# Side-chain requirements of a nanobody against a bacterial DNA polymerase subunit beta

The site examined on this target, a bacterial DNA polymerase subunit beta or possibly one domain of it, mixes aromatic rings with acidic and basic side chains. A binder must therefore cover nonpolar surface while providing for any charges it displaces from water. All structures and binding effects described here were computed rather than measured.

Target sequence: MKSLISISKKIWEERKKYFENYLEHGEKIKRIARDLLSDDLKVLIFGSVVRGDWNANSDIDVLIVSEKFSSNWEENRWVRTHIKRSIGSLSPFQIHLASVEEYESWWKRFVEKNCVEV

Starting nanobody: QVQLVETGGGLVQAGGSLRLSCVASGGDVRYILMGWFRQAPGKERDFVAGILRNGSNIYYQDSVKGRFTISRDNAKNTVYLQMNSLKPEDTAVYYCKAKYVDLGGGGAEGSVWGRGTLVTVSS

Predicted starting complex, target first:
């Protein structure tokens, strides 16, 4: 029988792979989002993963910017769920959705210094 | 329906301090991003400070950096703005803004503004 310590270590090792390969996962997220939205969209990864100071409790924040999000918030709700399902629902990825207006007026300030565009 | 209510505004002398609070209520929602904007007389509404749910991603407009501190209490759905070393040019109506996820609506997102609270800094 595996100990609780052995199980916790395995979970941590699985999460670590997401951080080590975050750009590959980011590219997958962009492909999925483009397929779902049929849109010319922007995908940015930001936060501790980009700075390099992440730990097991960190999130990998992803911002998806699309003009489609400005027209109908209700219709866009499934984008985040679909992406999470595709990359692994237990992954550290946190998917944020923004209209172009929200990006320019608010989100851009959070990401501009410490992000990678996919 | 989600509502934001700002409190803590008032009249203060230059060099003084104020603490603004913004309480979010209504709906079955999770608040993702909360922040403060301000509108001075004759000016457009301008960003002041913002904070993500996890508290580790905080941003300040350069003009307030080092003087203002944003924080949040997720249990109370409240965001605070501690304003120190206030200057007359900080005089404005301060608005809270929140971006949220509707947990009862299958994860739909929305945003909302508060009604604002006036801060007047006298010389």
């Amino acid at each position: 029988m595996k100990s609780l310590i052995s199980i916790s270590k395995k979970i941590w090792e699985e999460r670590k792979k997401y951080f080590e390969n975050y750009l590959e996962h980011g590219e997958k997220i962009k492909r999925i989002a483009r397929d779902l939205l049929s849109d010319d969209l922007k995908v940015l990864i930001f936060g501790s993963v980009v700075r390099g100071d992440w730990n097991a409790n960190s999130d990998i924040d992803v911002l998806i910017v699309s003009e489609k999000f400005s027209s109908n918030w209700e219709e866009n709700r499934w984008v985040r769920t679909h992406i999470k399902r595709s990359i692994g629902s237990l992954s550290p990825f946190q998917i944020h959705l923004a209209s172009v207006e929200e990006y320019e007026s608010w989100w851009k300030r959070f990401v501009e210094k410490n992000c990678v565009e996919v | 329906q989600v509502q934001l209510v700002e409190t803590g505004g008032g009249l203060v002398q230059a060099g003084g301090s104020l603490r603004l609070s913004c309480v979010a209520s209504g709906g079955d929602v999770r608040y993702i991003l909360m922040g403060w904007f301000r509108q001075a007389p004759g000016k457009e509404r301008d960003f002041v400070a913002g904070i993500l749910r996890n508290g580790s991603n905080i941003y300040y407009q350069d003009s307030v950096k080092g003087r203002f501190t944003i924080s949040r209490d997720n249990a109370k759905n409240t965001v605070y703005l501690q304003m120190n070393s206030l200057k007359p040019e900080d005089t404005a109506v301060y608005y809270c803004k929140a971006k949220y996820v509707d947990l009862g609506g299958g994860g739909a997102e929305g945003s909302v503004w508060g009604r604002g609270t006036l801060v007047t800094v006298s010389s």

Residues were numbered sequentially along each chain, not by an antibody scheme. Each variant was built on and compared with the baseline, the best design up to that point.

## 1. G35->N/I58->V/G110->S

Binder G35 (CDR1) and G110 (CDR3) grazed target W106 and W73, respectively, while I58 (CDR2) had no steady contact. The predicted verdict was a severely impaired binder.

No reliable pose emerged. Replacing either glycine may have crowded its surroundings or restricted the backbone, but the three mutations were not separated.

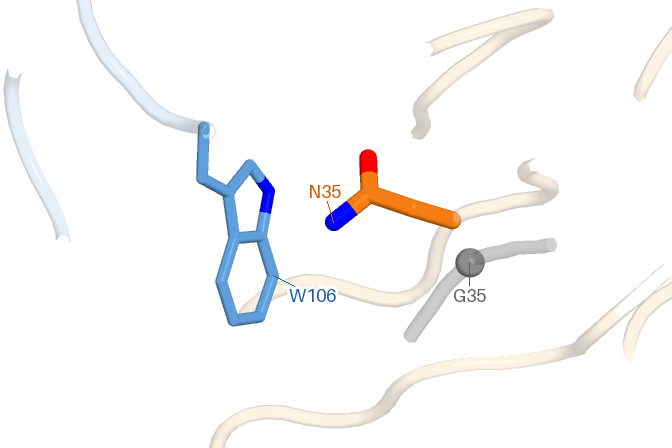
G35->N beside target W106, with the old side chain in gray, the new one in orange and target residues in blue. Throughout, dashed lines are the polar contacts of just the one model drawn; the discussion ignores those that don't recur across predictions.

## 2. I32->E/I51->A

Binder I32 (CDR1) lay at the edge of target H96, and I51 (CDR2) at the edge of target F110. With both replaced, the modelled complex seemed about as tightly bound, and the baseline was kept.

E32 brushed target Q94, A51 still skimmed F110, and the binder G106 backbone gained a hydrogen bond to target T81. Neither isoleucine appeared essential, consistent with their marginal contacts.

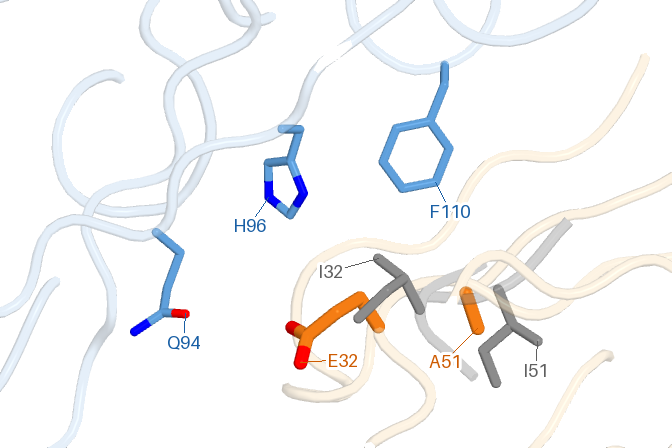
I32->E/I51->A with target Q94, H96 and F110.

## 3. S56->D/E109->D

Binder S56 (CDR2) had no consistent partner. E109 (CDR3) packed against target W73, R80 and L97 and formed a salt bridge with R80. The variant was predicted to bind more tightly and became the baseline.

D109 kept the salt bridge and the W73 contact, and D56 lightly touched target S48 and R51, although the binder G107 backbone lost its hydrogen bond to R80. The shorter acid may have held its arginine with less flexibility, or D56 may have benefited from the positive charge of R51.

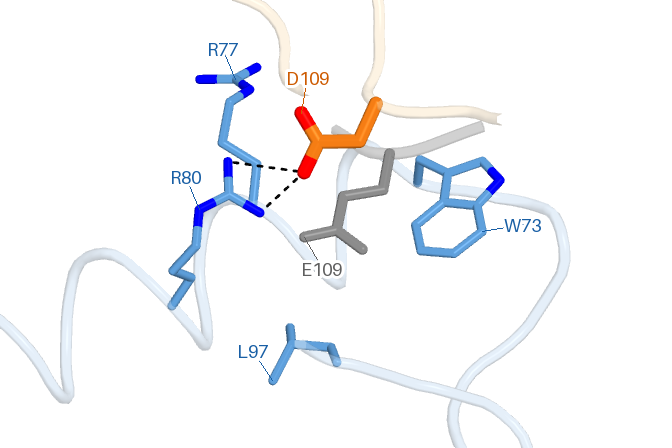
E109->D with target W73, R77, R80 and L97.

## 4. N57->L

In the baseline, binder N57 (CDR2) hydrogen-bonded to target R51 and rested on target F110. Introducing leucine left predicted binding steady, and it was not adopted.

L57 packed against target F46 and F110. Elsewhere, binder F47 reached F110, binder R53 paired with target D61, and the G107 bond to target R80 returned. These gains plausibly offset the lost hydrogen bond.

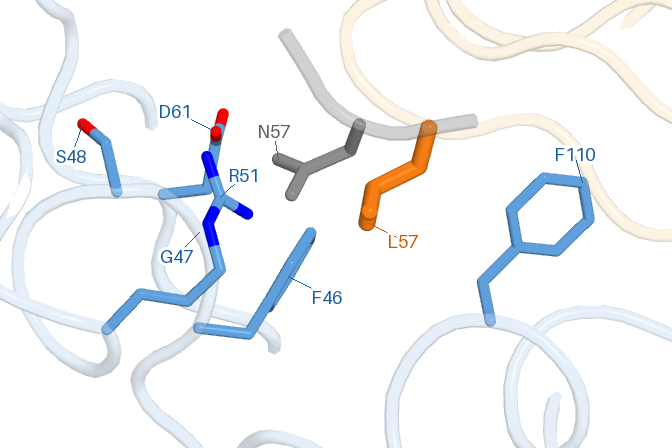
N57->L with target F46, R51, D61 and F110.

## 5. K99->A

Binder K99 (CDR3) formed a salt bridge with target E102, hydrogen-bonded to the target L97 backbone and lay against target W107. In the model, the alanine form performed worse than the baseline.

A99 retained only the W107 contact. Binder V101 and D109 also lost their packing on target R80 and W73, and gains elsewhere, including a salt bridge from binder R30 to target D59, did not compensate. Lysine probably suited this position because its hydrocarbon stem could cover a ring while its amine satisfied two polar partners.

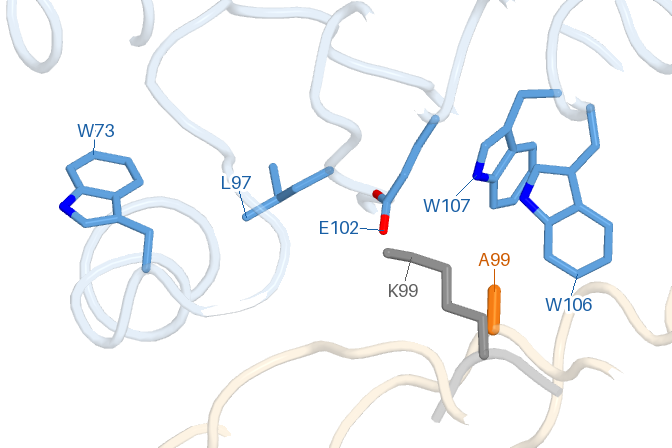
K99->A with target L97, E102 and W107.

## 6. A108->P

Binder A108 (CDR3) packed against target W73. On its replacement with proline, computed binding held steady, so alanine was retained.

P108 made the same contact. Binder N54 and N57 gained hydrogen bonds to target D59 and D61, while V101 left target R80. The loop apparently tolerated proline's backbone restriction without profiting from it.

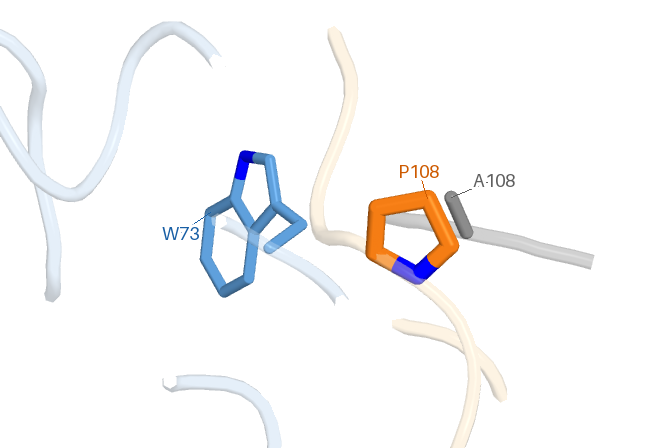
A108->P near target W73, with the old binder laid onto the new pose.

## 7. L33->E/K99->R/D109->Y

Binder L33 (CDR1) contacted target W106, W107 and F110. K99 engaged target L97, E102 and W107, and D109 engaged target W73 and R80. The prediction was a greatly impaired binder.

The variant could not be placed with confidence. It put a carboxylate where leucine had met three rings, enlarged the cation at 99 and removed the acid facing R80; any of these could have contributed.

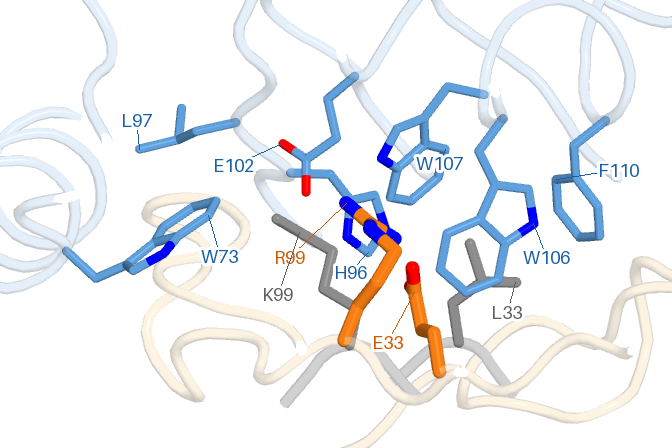
K99->R/L33->E laid onto the earlier design's pose, with target E102, W106, W107 and F110.

## 8. I51->D/Y59->F

In CDR2, binder I51 only grazed target F110, whereas Y59 packed against it. With these mutations, the predicted complex seemed more loosely bound.

D51 remained peripheral, and F59 contacted target R109 and F110. Binder R53 gained a salt bridge to target D59, but V101 and D109 lost packing on target R80 and W73. The local contacts did not explain the decline; a poorly accommodated charge at 51 and the missing tyrosine hydroxyl were both candidates.

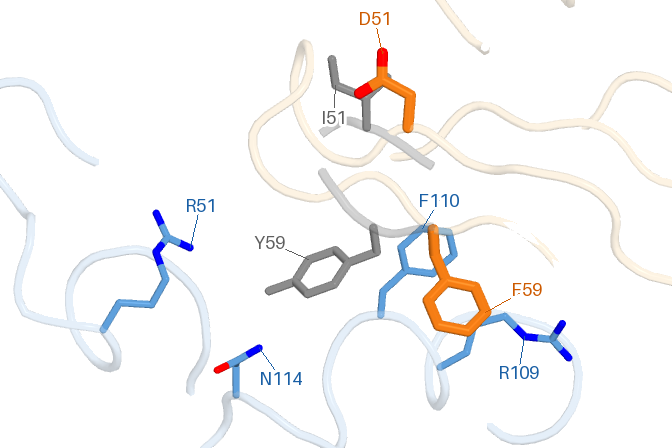
Y59->F/I51->D with target R51, R109, F110 and N114.

## 9. L33->I/I51->Y/D109->E

Binder L33 lay against target W106, W107 and F110, I51 bordered F110, and D109 packed on target W73 and paired with R80. The variant was predicted to bind much more loosely.

I33 kept all three aromatic contacts, and Y51 stayed marginal. E109 packed on target L97 and hydrogen-bonded to its backbone, leaving W73 and R80; binder V101 also left R80. Glutamate had formed the R80 salt bridge in the starting design, so its length alone was an unlikely explanation. Branching at 33 or bulk at 51 may have disturbed the fit.

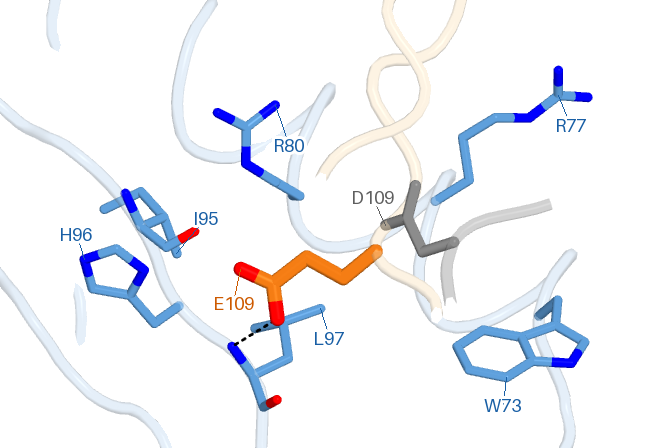
D109->E with target W73, R80 and L97.

## 10. K97->F

Binder K97 (CDR3) packed against target W106 without a salt bridge. Substituting phenylalanine gave tighter predicted binding, and this variant became the baseline.

F97 kept the W106 contact. Binder F47 reached target F110, and binder N54 and N57 hydrogen-bonded to target D59 and D61, while L33 and L52 lost packing on target W107. A ring probably complemented the tryptophan better and avoided the cost of partly burying an unpaired charge.

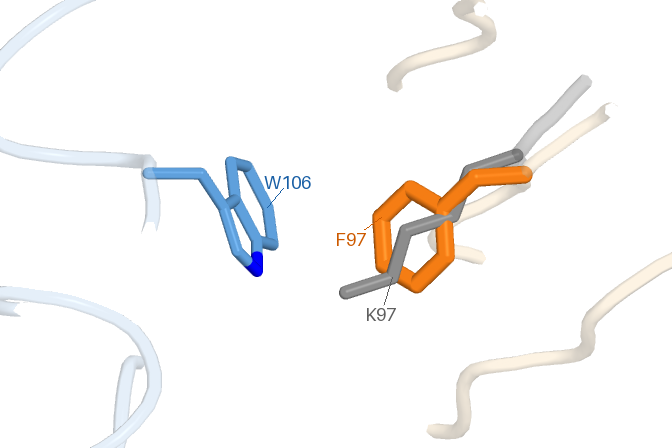
K97->F beside target W106.

## 11. L33->Q/D109->S/S111->D

Binder L33 now contacted target W106 and F110, D109 still engaged target W73 and R80, and S111 (CDR3) brushed target E102. In the calculation, this form performed far worse than the baseline.

No credible pose was obtained. Possible causes were a polar amide against the rings, loss of the R80 salt bridge, and repulsion between binder D111 and target E102.

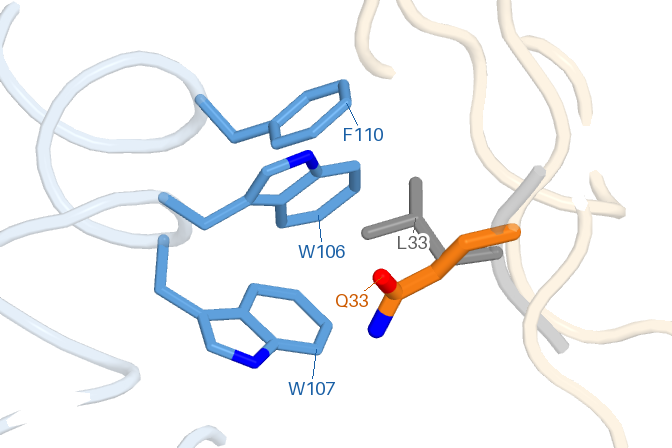
L33->Q with target W106, W107 and F110.

## 12. I51->V/L52->N/S111->L

Binder L52 (CDR2) packed against target F46 and F110, while I51 and S111 lightly touched target F110 and E102, respectively. Predicted binding improved, and all three mutations were carried forward.

N52 hydrogen-bonded to target D61, while V51 and L111 remained peripheral. Binder I32 settled onto target Q94 and H96, and L33 regained target W107; binder N54 and N57 lost their bonds to target D59 and D61. Asparagine may have served D61 while letting CDR1 seat more closely, although no variant isolated its contribution.

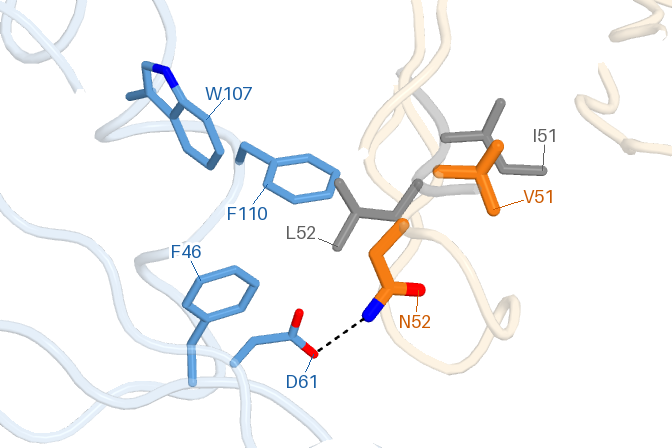
L52->N/I51->V with target F46, D61, W107 and F110.

## 13. V51->E/R53->F/N57->D

In CDR2, binder V51 grazed target F110 and R53 formed a salt bridge with target D59. Binder N57 packed on target F46 and F110 and hydrogen-bonded to the F110 backbone. The computed verdict was a much weaker binder.

The model found no dependable pose. Removing a cation and adding two acids plausibly set this loop against the negative charges of target D59 and D61.

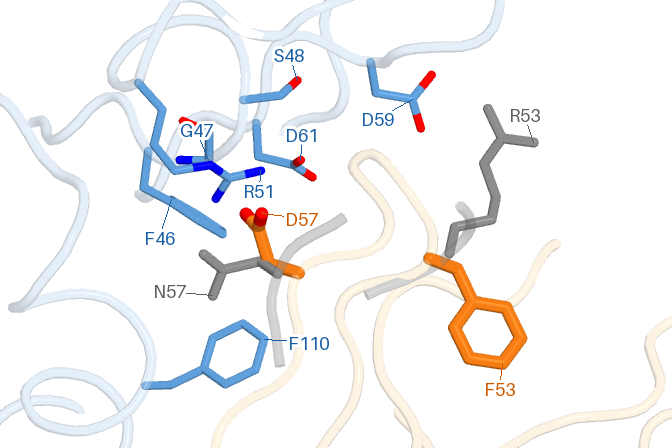
N57->D/R53->F laid onto the earlier design's pose, with target F46, D59, D61 and F110.

## 14. L33->W/K99->D/A108->N

Binder L33 contacted target W106, W107 and F110. K99 paired with target E102 and lay against both tryptophans, and A108 rested on target R77 and W78. With the three mutations, the modelled complex seemed far more loosely bound.

The nanobody adopted a different pose. W33 met target W73 and R80, D99 packed on W73 and paired with target R77, and N108 had no lasting contact. Excess bulk at 33 or an acid facing E102 may have disfavored the original arrangement.

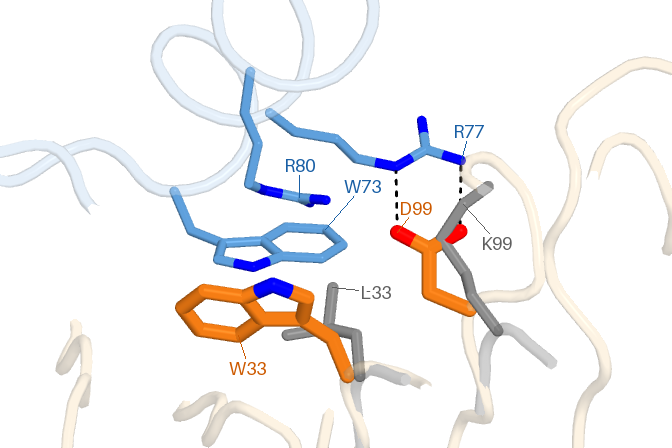
K99->D/L33->W with target W73, R77 and R80, the old binder laid onto the new pose.

## 15. F97->E/G107->N

Binder F97 packed against target W106, and the backbone of G107 (CDR3) hydrogen-bonded to target R80 and T81. The variant was expected to bind far more weakly.

Its placement was uncertain. A carboxylate would be a poor partner for the face of a tryptophan, and a side chain at 107 might have obstructed the close backbone approach. The two effects could not be distinguished.

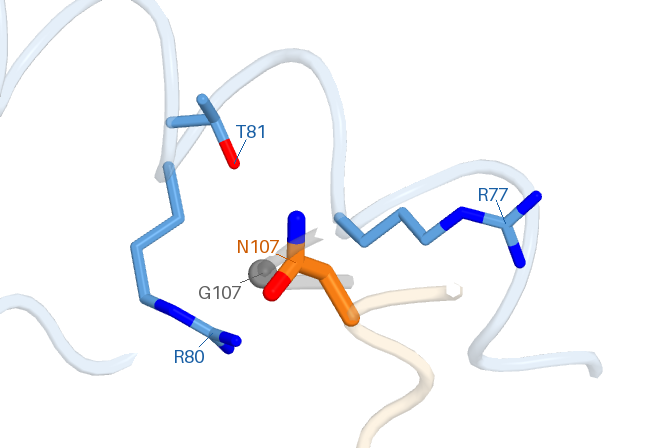
G107->N with target R77, R80 and T81.

## 16. G50->F

Binder G50 (CDR2) made only glancing contact with target F110. Introducing phenylalanine produced much looser predicted binding.

F50 packed against target W106 and F110, but binder framework residue F47 lost both contacts. Binder D56 and N57 also rearranged, gaining hydrogen bonds to target S58 and to target S48 and R51, respectively. The new ring apparently displaced existing packing, suggesting that glycine had left room for the target's aromatics.

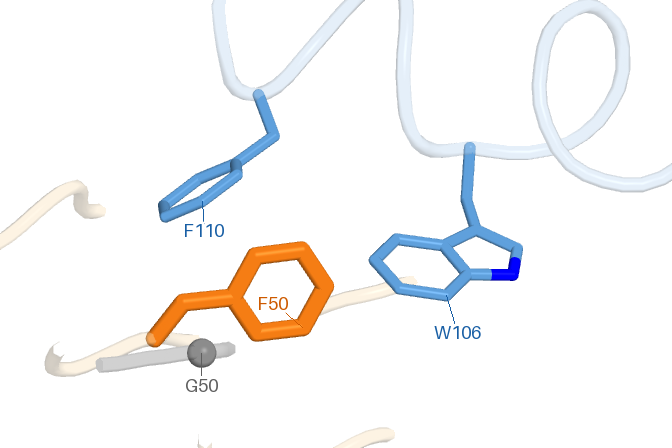
G50->F with target W106 and F110.

## The best design and what the predictions favored

The best design was variant 12, which carried I51->V/L52->N/S56->D/K97->F/E109->D/S111->L. It had a confidently modelled interface and was predicted to bind far better than the starting nanobody.

Final nanobody: QVQLVETGGGLVQAGGSLRLSCVASGGDVRYILMGWFRQAPGKERDFVAGVNRNGDNIYYQDSVKGRFTISRDNAKNTVYLQMNSLKPEDTAVYYCFAKYVDLGGGGADGLVWGRGTLVTVSS

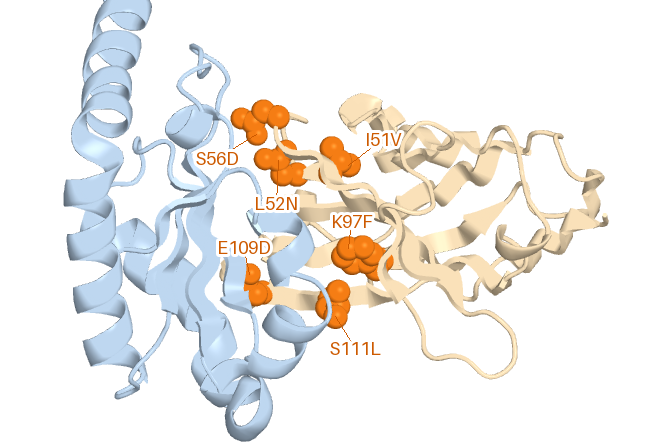
The whole final complex, with the target in pale blue, the binder in pale orange and side chains that differ from the start as orange spheres.

The predictions favored close nonpolar packing around target W106, W107 and F110, supplied by binder L33, F37, F47, Y59 and F97, with glycine leaving space at 50. Single mutations supported phenylalanine over lysine at 97, lysine over alanine at 99 opposite target E102, and glycine over phenylalanine at 50. Every variant replacing L33 fared far worse, though each carried other mutations.

Around this core, the favored design matched polar partners individually, on less direct evidence. Binder D109 paired with target R80, the G107 backbone bonded to R80 and T81, and binder N52 and R53 served target D61 and D59. Binder D56 hydrogen-bonded to target S48 and R51, and framework D46 paired with target R109. Binder position 57 tolerated leucine and 108 tolerated proline, while the better designs had a modest nonpolar residue at 51.

The predictions argued against bulk at binder position 50 and loss of the lysine at 99. More tentatively, they disfavored polar or charged replacements at 33, an acid at 97, loss of the salt bridge to target R80, and a strongly acidic CDR2 facing target D59 and D61.